The starting design is a 124-residue nanobody (VHH) that sits against a PqqD family protein from Actinomycetes, making contact mainly through CDR2. All structures and binding outcomes described here come from prediction rather than experiment.

Target sequence, possibly a single domain of the protein: MTMPYKLGQQFKFTQTEGGGVLLDLTKGEYWQLNELGALLVDRLSGGGLPRDVVEELAAAYPDSADRVDGDVRRLLDQLMGIGAIDHE

Starting nanobody: QVQLQESGGGLVQAGGSLKLSCTASGLDFPRYDMGWFRQIARKKREFVASIGAFIFIANYLDSVKGRFIISRDDAKNTLYLQMNSLKPEDTAVYYCAAGEQTDDPRDESEYDYWGQGTQVTVSS

Backbone model:
Amino acid sequence: MTMPYKLGQQFKFTQTEGGGVLLDLTKGEYWQLNELGALLVDRLSGGGLPRDVVEELAAAYPDSADRVDGDVRRLLDQLMGIGAIDHE
Amino acid sequence: QVQLQESGGGLVQAGGSLKLSCTASGLDFPRYDMGWFRQIARKKREFVASIGAFIFIANYLDSVKGRFIISRDDAKNTLYLQMNSLKPEDTAVYYCAAGEQTDDPRDESEYDYWGQGTQVTVSS
Repeated sequence: MTMPYKLGQQFKFTQTEGGGVLLDLTKGEYWQLNELGALLVDRLSGGGLPRDVVEELAAAYPDSADRVDGDVRRLLDQLMGIGAIDHE
Repeated sequence: QVQLQESGGGLVQAGGSLKLSCTASGLDFPRYDMGWFRQIARKKREFVASIGAFIFIANYLDSVKGRFIISRDDAKNTLYLQMNSLKPEDTAVYYCAAGEQTDDPRDESEYDYWGQGTQVTVSS
């Protein structure tokens, strides 16, 4: 959670009204993210660290704070697994 | 009592579409990660799609990706599966499932509540 990530060169991220879409331009595949998933991708694309996003969301959603760290870690693993993000 | 009730199954021609619904009661639906699973005859139940409750990316079985779309409407306590470009191999009983804070949404053991299933039959 302490290292920066960057969006894979073949991916395009688009924000939508209800979240976001990641498009793999090489394979023509897409993945849908909800609003908070899209917020994570947006923050990472701007050079933000995952730990700062965890802190931001835990403060903003105190009733869900117990699952923020876990959800962020699972989403990062999934995004790395499809090649949408990578460590710098 | 927690209940999950699937609907929208039926008989459809190959290439056609169906939309499944799953209405939940007796749980705080917005807190539950939701999934669709299917039982093909003579096979183990397999993962189809999942949608999380809080911070997520939607997940799909590789063979349905691009054809199926999972969605949820928390105000209606309802999970959906839009199935397009249906193939005979999609013939199965489809089950709705709910779990809290699933670590692996593809693993059926992560889900505590299950519906009774709805039959989808795709004719050639």

Numbering runs sequentially along each chain and follows no antibody scheme. In CDR2, Phe54 and Ile55 lie against a largely helical target surface around Leu36 and Val68, while Ile57 meets the target's Trp31, Leu33, Leu75 and Gln78. The backbones of binder Phe56 and Ala58 pair with those of target Asn34 and Gln32. Binder Asp33 in CDR1 and Asp103 in CDR3 form salt bridges with target Arg67 and Arg74, respectively. Each trial alters the baseline, the best design so far, and is compared with it.

Trial 1 changes phenylalanine 54 to isoleucine and phenylalanine 56 to serine, and the variant shows essentially unchanged predicted binding. Ile54 still touches target Ser64 and Arg67 but gives up the ring's contacts with Leu36, Tyr61, Val68 and Asp71. Ser56 keeps the backbone bonds to target Asn34 and replaces packing with a hydrogen bond. A gain may offset a loss, but the pair cannot show this. The starting design remains the baseline.

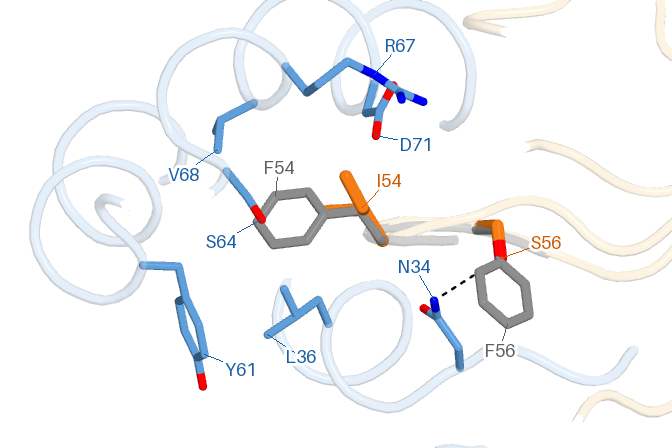
Phenylalanine 54 to isoleucine and phenylalanine 56 to serine, with old side chains in gray, new ones in orange and target residues, including Asn34, Leu36 and Arg67, in blue. Dashes in these pictures mark polar contacts in a single prediction; the description keeps to bonds found in a majority of the models.

In trial 2, with arginine 31 to asparagine in place in CDR1, the binder is predicted to underperform the baseline. The backbone bond to target Arg67 survives, but the hydrogen bond to the backbone of target Asp63 disappears, probably because asparagine is too short. Losing a positive charge beside this acidic loop may also matter. Elsewhere, target Arg74 switches its salt bridge from binder Asp103 to Asp33.

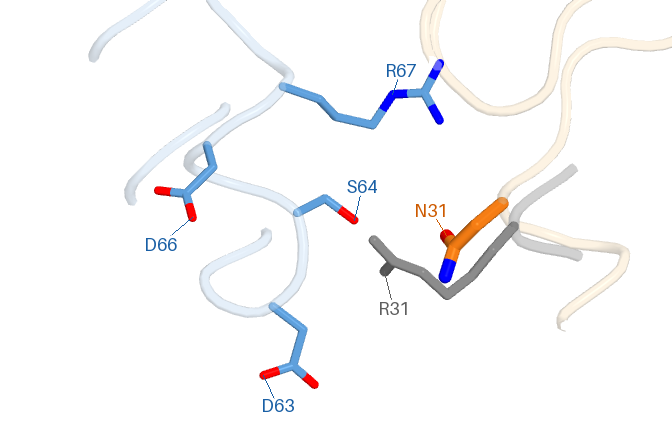
Arginine 31 to asparagine, beside target Asp63, Ser64, Asp66 and Arg67.

For this binder, trial 3's substitution of phenylalanine 54 to asparagine is predicted to hinder binding severely. The variant cannot be placed reliably on the target, so its contacts are unknown. The original ring spans target Leu36, Tyr61 and Val68, and a small polar amide is presumably a poor partner for those hydrophobic side chains.

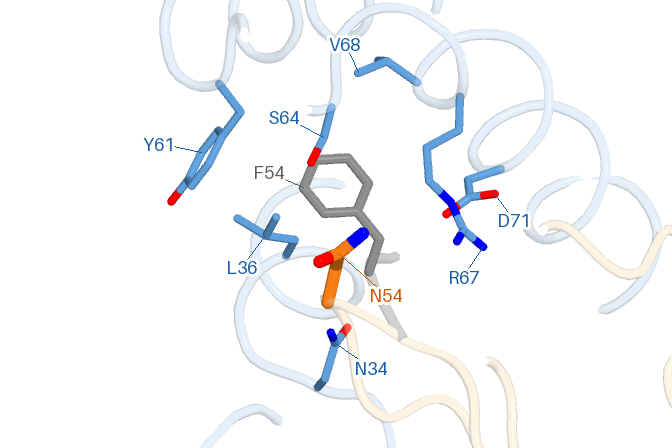
Phenylalanine 54 to asparagine, overlaid on the baseline pose near target Leu36, Tyr61 and Val68.

Computed affinity after trial 4, phenylalanine 54 to histidine with phenylalanine 56 to proline, is greatly reduced. No dependable binding position emerges. Histidine is more polar than the ring it replaces, while proline constrains the loop and lacks an amide hydrogen, which could disrupt backbone pairing with target Asn34. Either substitution, or both, could be responsible.

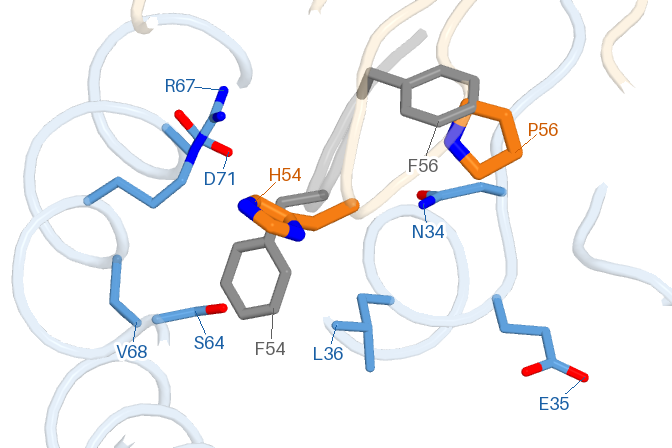
Phenylalanine 54 to histidine and phenylalanine 56 to proline, overlaid on the baseline pose near target Asn34, Leu36 and Val68.

Trial 5 combines phenylalanine 56 to tyrosine with threonine 102 to valine in CDR3, and the variant behaves as an improved binder in the prediction. Tyr56 holds target Asn34 just as phenylalanine does, and Val102 keeps the backbone bond to target Arg74. The new contacts lie elsewhere: the binder's framework Lys65 bonds to the backbone of target Tyr30, and binder Asp103 now rests against Arg74. The interface may settle more closely, though neither substitution can be credited alone. Both carry forward into the new baseline.

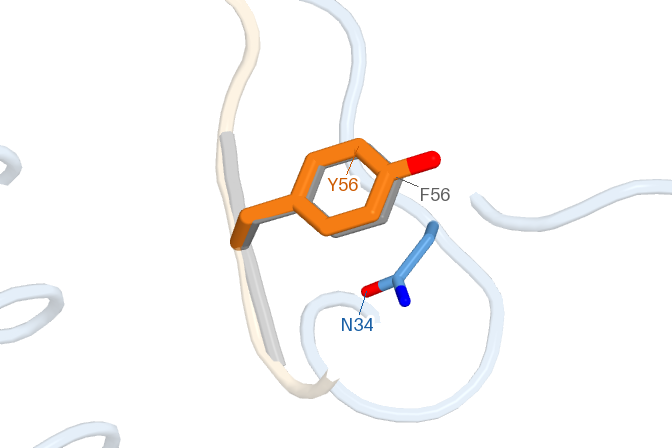
Phenylalanine 56 to tyrosine, beside target Asn34.

Trial 6 returns tyrosine 56 to phenylalanine and changes aspartate 103 to glycine, giving a variant expected to bind far less tightly than the baseline. Phe56 retains the contacts with target Asn34. Glycine, however, has no side chain to pair with target Arg74, and binder Asn59 also loses its hydrogen bond to target Gln78. The contacts point toward position 103, although this trial does not separate the substitutions.

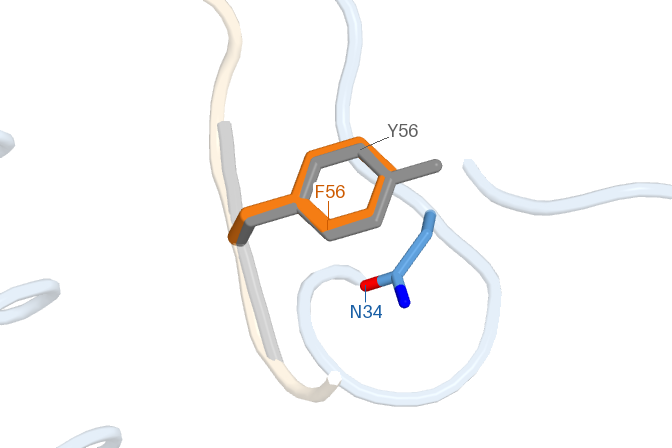
Tyrosine 56 to phenylalanine, beside target Asn34.

In trial 7, the variant carrying only aspartate 103 to glycine shows much poorer predicted binding. This substitution is therefore enough to cause a large loss with Tyr56 still present. The salt bridge and packing against target Arg74 vanish, along with the bonds from binder Asn59 and Lys65. Binder Asp33 picks up a salt bridge to Arg74 without rescuing the design, suggesting that the placement of the acid matters.

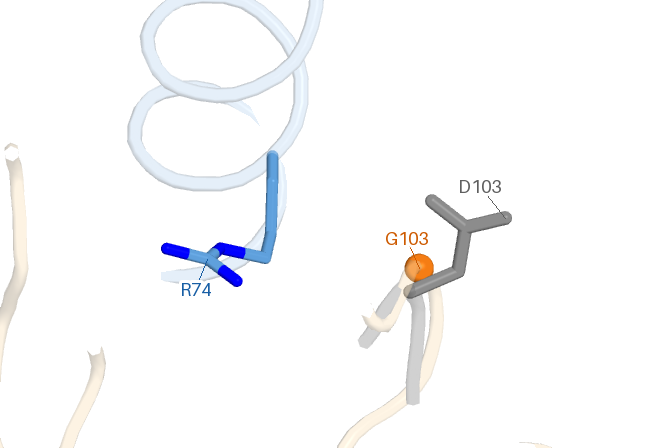
Aspartate 103 to glycine, beside target Arg74.

With arginine 31 to alanine in place in trial 8, the modelled binder falls far short of the baseline. Ala31 only grazes target Arg67, losing the backbone hydrogen bond, and binder Asp103 stops packing against target Arg74. Alanine could in principle make the same backbone bond, so the long, charged arginine may help hold CDR1 in position.

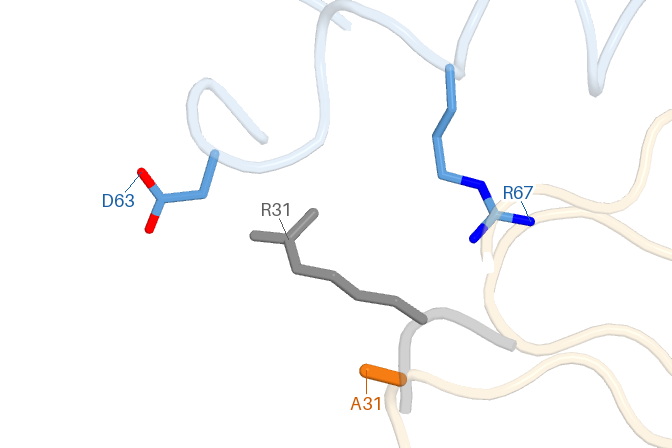
Arginine 31 to alanine, beside target Asp63 and Arg67.

Trial 9 pairs arginine 31 to aspartate with alanine 53 to tryptophan in CDR2, a combination predicted to hinder binding. Asp31 loses the backbone bond to target Arg67 and brings a negative charge toward an acidic loop. Trp53 lies against Arg67, which alanine scarcely reaches. That added contact may soften the loss, but the tryptophan is not tested alone.

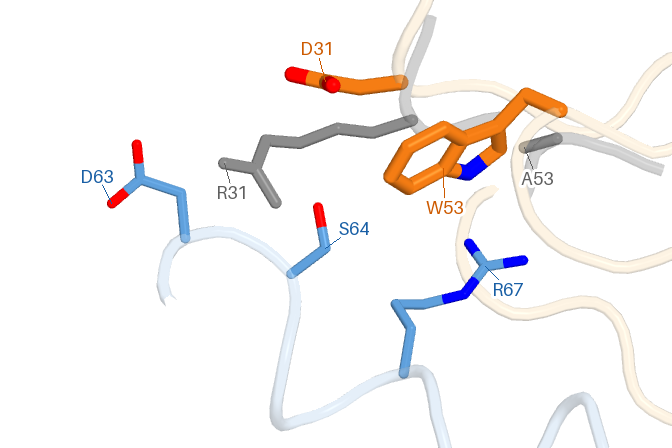
Arginine 31 to aspartate and alanine 53 to tryptophan, beside target Asp63, Ser64 and Arg67.

Predicted affinity after trial 10, phenylalanine 54 to tryptophan, is sharply reduced. The binder shifts, and the larger ring leaves target Tyr61, Ser64, Arg67 and Val68 for Gly37, Leu57, Val72 and Leu75. Binder Ile55 loses target Leu36, and CDR1 exchanges its bonds to target Arg67 for salt bridges to Asp71 and Arg74. Tryptophan seems too bulky for the original arrangement, despite being aromatic and hydrophobic.

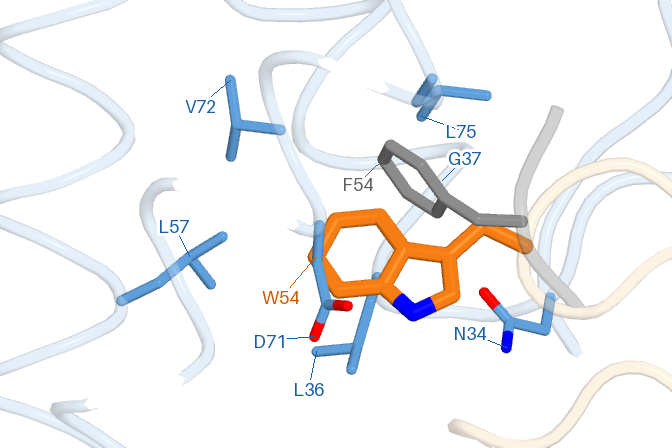
Phenylalanine 54 to tryptophan, with the baseline overlaid on the variant's pose near target Leu36, Leu57, Val72 and Leu75.

Trial 11 changes arginine 31 to aspartate and phenylalanine 54 to glutamine, and the variant is modelled as a badly compromised binder. There is no trustworthy pose from which to read contacts. The result agrees with the other polar replacements at position 54 and the other losses of Arg31, but the share of each is unknown.

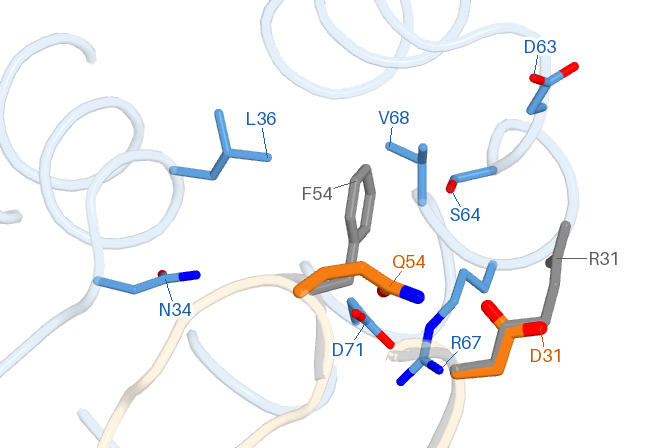
Arginine 31 to aspartate and phenylalanine 54 to glutamine, overlaid on the baseline pose near target Leu36, Asp63 and Arg67.

Taken alone in trial 12, isoleucine 55 to leucine gives a variant expected to bind less tightly than the baseline. Leucine keeps target Leu36 and Leu57 but trades Val68 and Asp71 for Val72 and Leu75. Its backbone no longer bonds to Asp71, and CDR3 loosens its hold on target Arg74. Since the two side chains are equal in size, the position of the branch probably determines the fit.

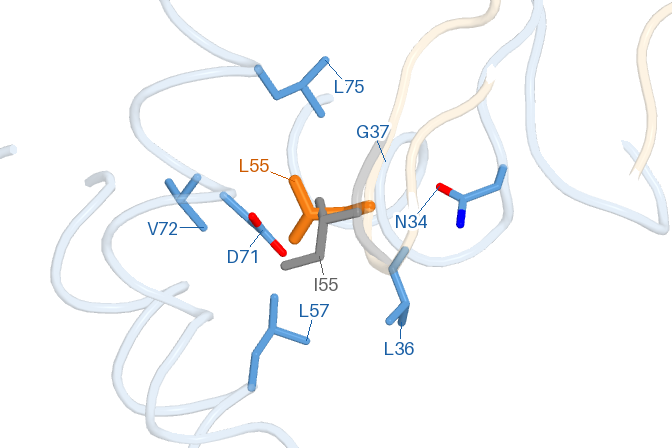
Isoleucine 55 to leucine, among target Leu36, Leu57, Asp71, Val72 and Leu75.

The trial 13 variant, phenylalanine 54 to leucine with isoleucine 57 to glutamine, shows poorer predicted binding. The binder adopts a different pose, with Leu54 against target Leu36, Gly37, Arg74 and Leu75. Gln57 keeps target Trp31 and reaches Ile82, but leaves Leu33, Leu75 and Gln78. Both substitutions alter hydrophobic anchors, so either could drive the rearrangement.

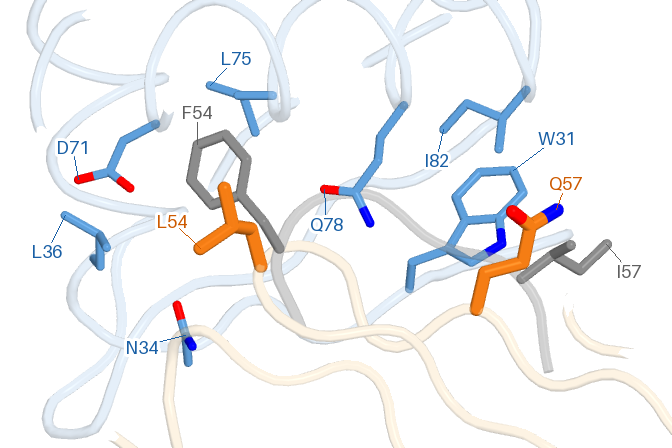
Phenylalanine 54 to leucine and isoleucine 57 to glutamine, with the baseline overlaid on the variant's pose near target Trp31, Leu36, Leu75 and Ile82.

In trial 14, with alanine 58 to isoleucine in place, the binder is predicted to outbind the baseline. This CDR2 residue keeps its backbone pairing with Gln32 on a target strand, and the larger side chain now also lies against that glutamine. The gain plausibly comes from burying more surface around an existing hydrogen bond. Ile58 joins Tyr56 and Val102 in the baseline.

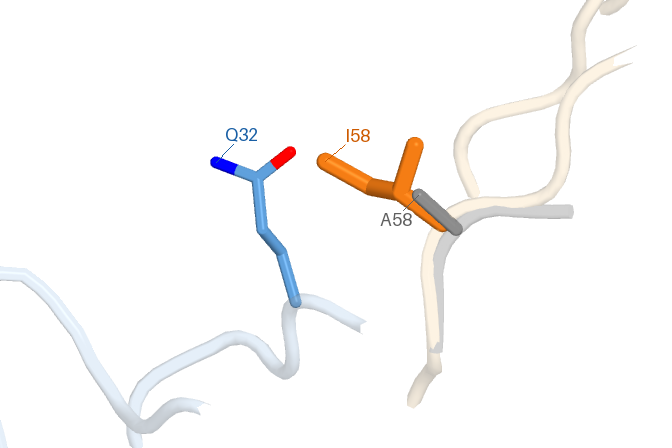
Alanine 58 to isoleucine, beside target Gln32.

For this binder, isoleucine 57 to threonine in trial 15 is computed to hinder binding greatly. The pose changes, and where isoleucine nestles among target Trp31, Leu33, Leu75 and Gln78, threonine only brushes Trp31. A shorter side chain bearing a hydroxyl probably suits this mostly nonpolar patch poorly.

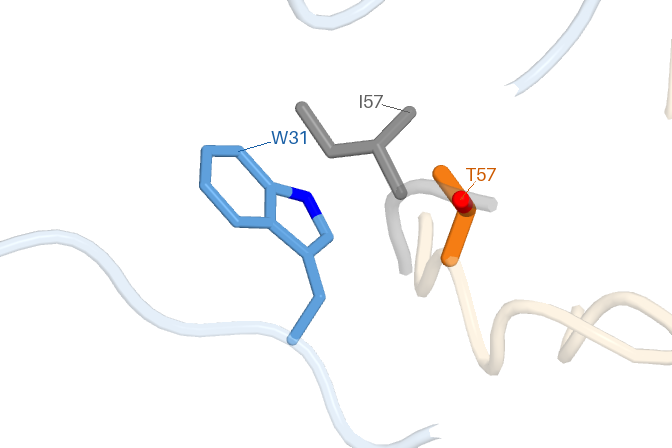
Isoleucine 57 to threonine, with the baseline overlaid on the variant's pose near target Trp31.

Modelled affinity after trial 16, tyrosine 56 to leucine, is much reduced. Leu56 loses both the packing and the backbone bonds with target Asn34. Its neighbours loosen too: Ile55 loses its contact with target Val68 and its bond to Asp71, and Ile57 leaves target Trp31. Leucine's forked shape may unseat the loop where a flat ring fits.

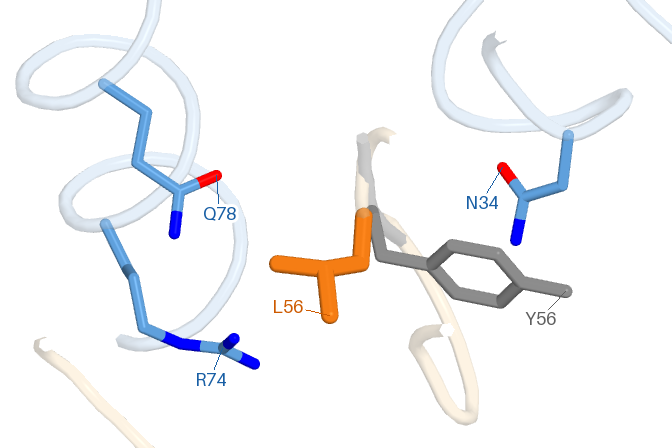
Tyrosine 56 to leucine, near target Asn34, Arg74 and Gln78.

Trial 17 changes isoleucine 57 to valine, and in the prediction the variant behaves as roughly equivalent to the baseline. Valine preserves the contacts with target Trp31, Leu33, Leu75 and Gln78. It is close to threonine in size and shape, so the loss in trial 15 more likely reflects polarity than shortening. The baseline keeps Ile57.

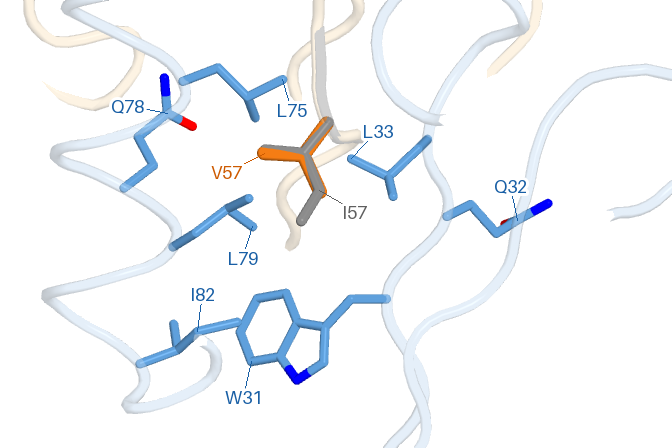
Isoleucine 57 to valine, among target Trp31, Leu33, Leu75 and Gln78.

Taken alone in trial 18, tyrosine 56 to serine yields a variant expected to bind less tightly than the baseline. Serine keeps the backbone bonds to target Asn34, which may explain why it costs less than leucine, but its added hydrogen bond apparently does not replace the ring's packing. The neutral result with serine in trial 1 involves another baseline and a second substitution, so the two are not directly comparable.

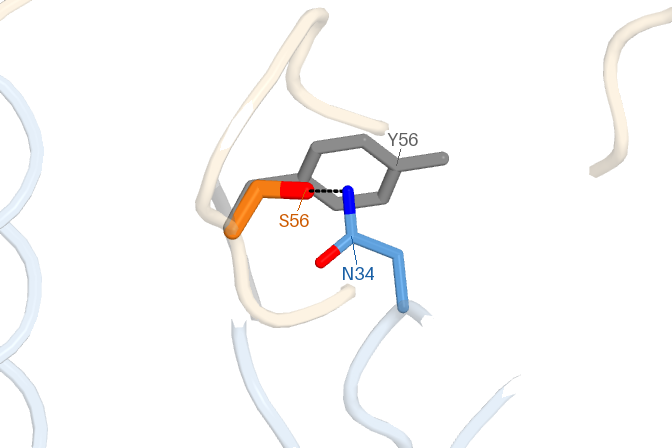
Tyrosine 56 to serine, beside target Asn34.

The best design overall is the one from trial 14, which is predicted to bind far better than the start and has a confidently modelled interface. It carries phenylalanine 56 to tyrosine, alanine 58 to isoleucine and threonine 102 to valine.

Final nanobody: QVQLQESGGGLVQAGGSLKLSCTASGLDFPRYDMGWFRQIARKKREFVASIGAFIYIINYLDSVKGRFIISRDDAKNTLYLQMNSLKPEDTAVYYCAAGEQVDDPRDESEYDYWGQGTQVTVSS

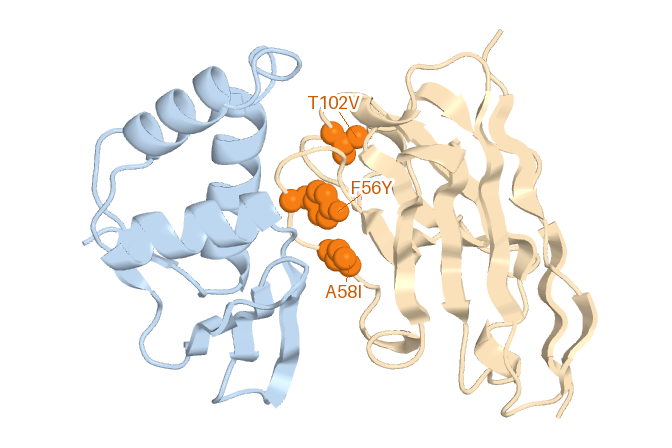
The whole final complex, with the target in pale blue, the binder in pale orange and side chains that differ from the start as orange spheres.

Against this target, the predictions favor a closely fitted, hydrophobic CDR2 whose backbone pairs with target Gln32 and Asn34. On the binder, that means phenylalanine at 54, isoleucine at 55, an aromatic ring at 56, isoleucine or valine at 57, and isoleucine rather than alanine at 58. Tyr56 and Val102 are supported as a pair, and isoleucine at 54 is seen to be tolerated only alongside Ser56.

Around that core, the predictions favor complementary charges. In the final model, binder Arg31 bonds to target Asp63, Asp66 and Arg67, and binder Asp103 pairs with target Arg74. Binder Asp33 also pairs with target Arg67, though it is never varied. The substitutions to avoid are polar residues or tryptophan at 54, leucine at 55 or 56, polar residues at 57, and those that strip away Arg31 or Asp103.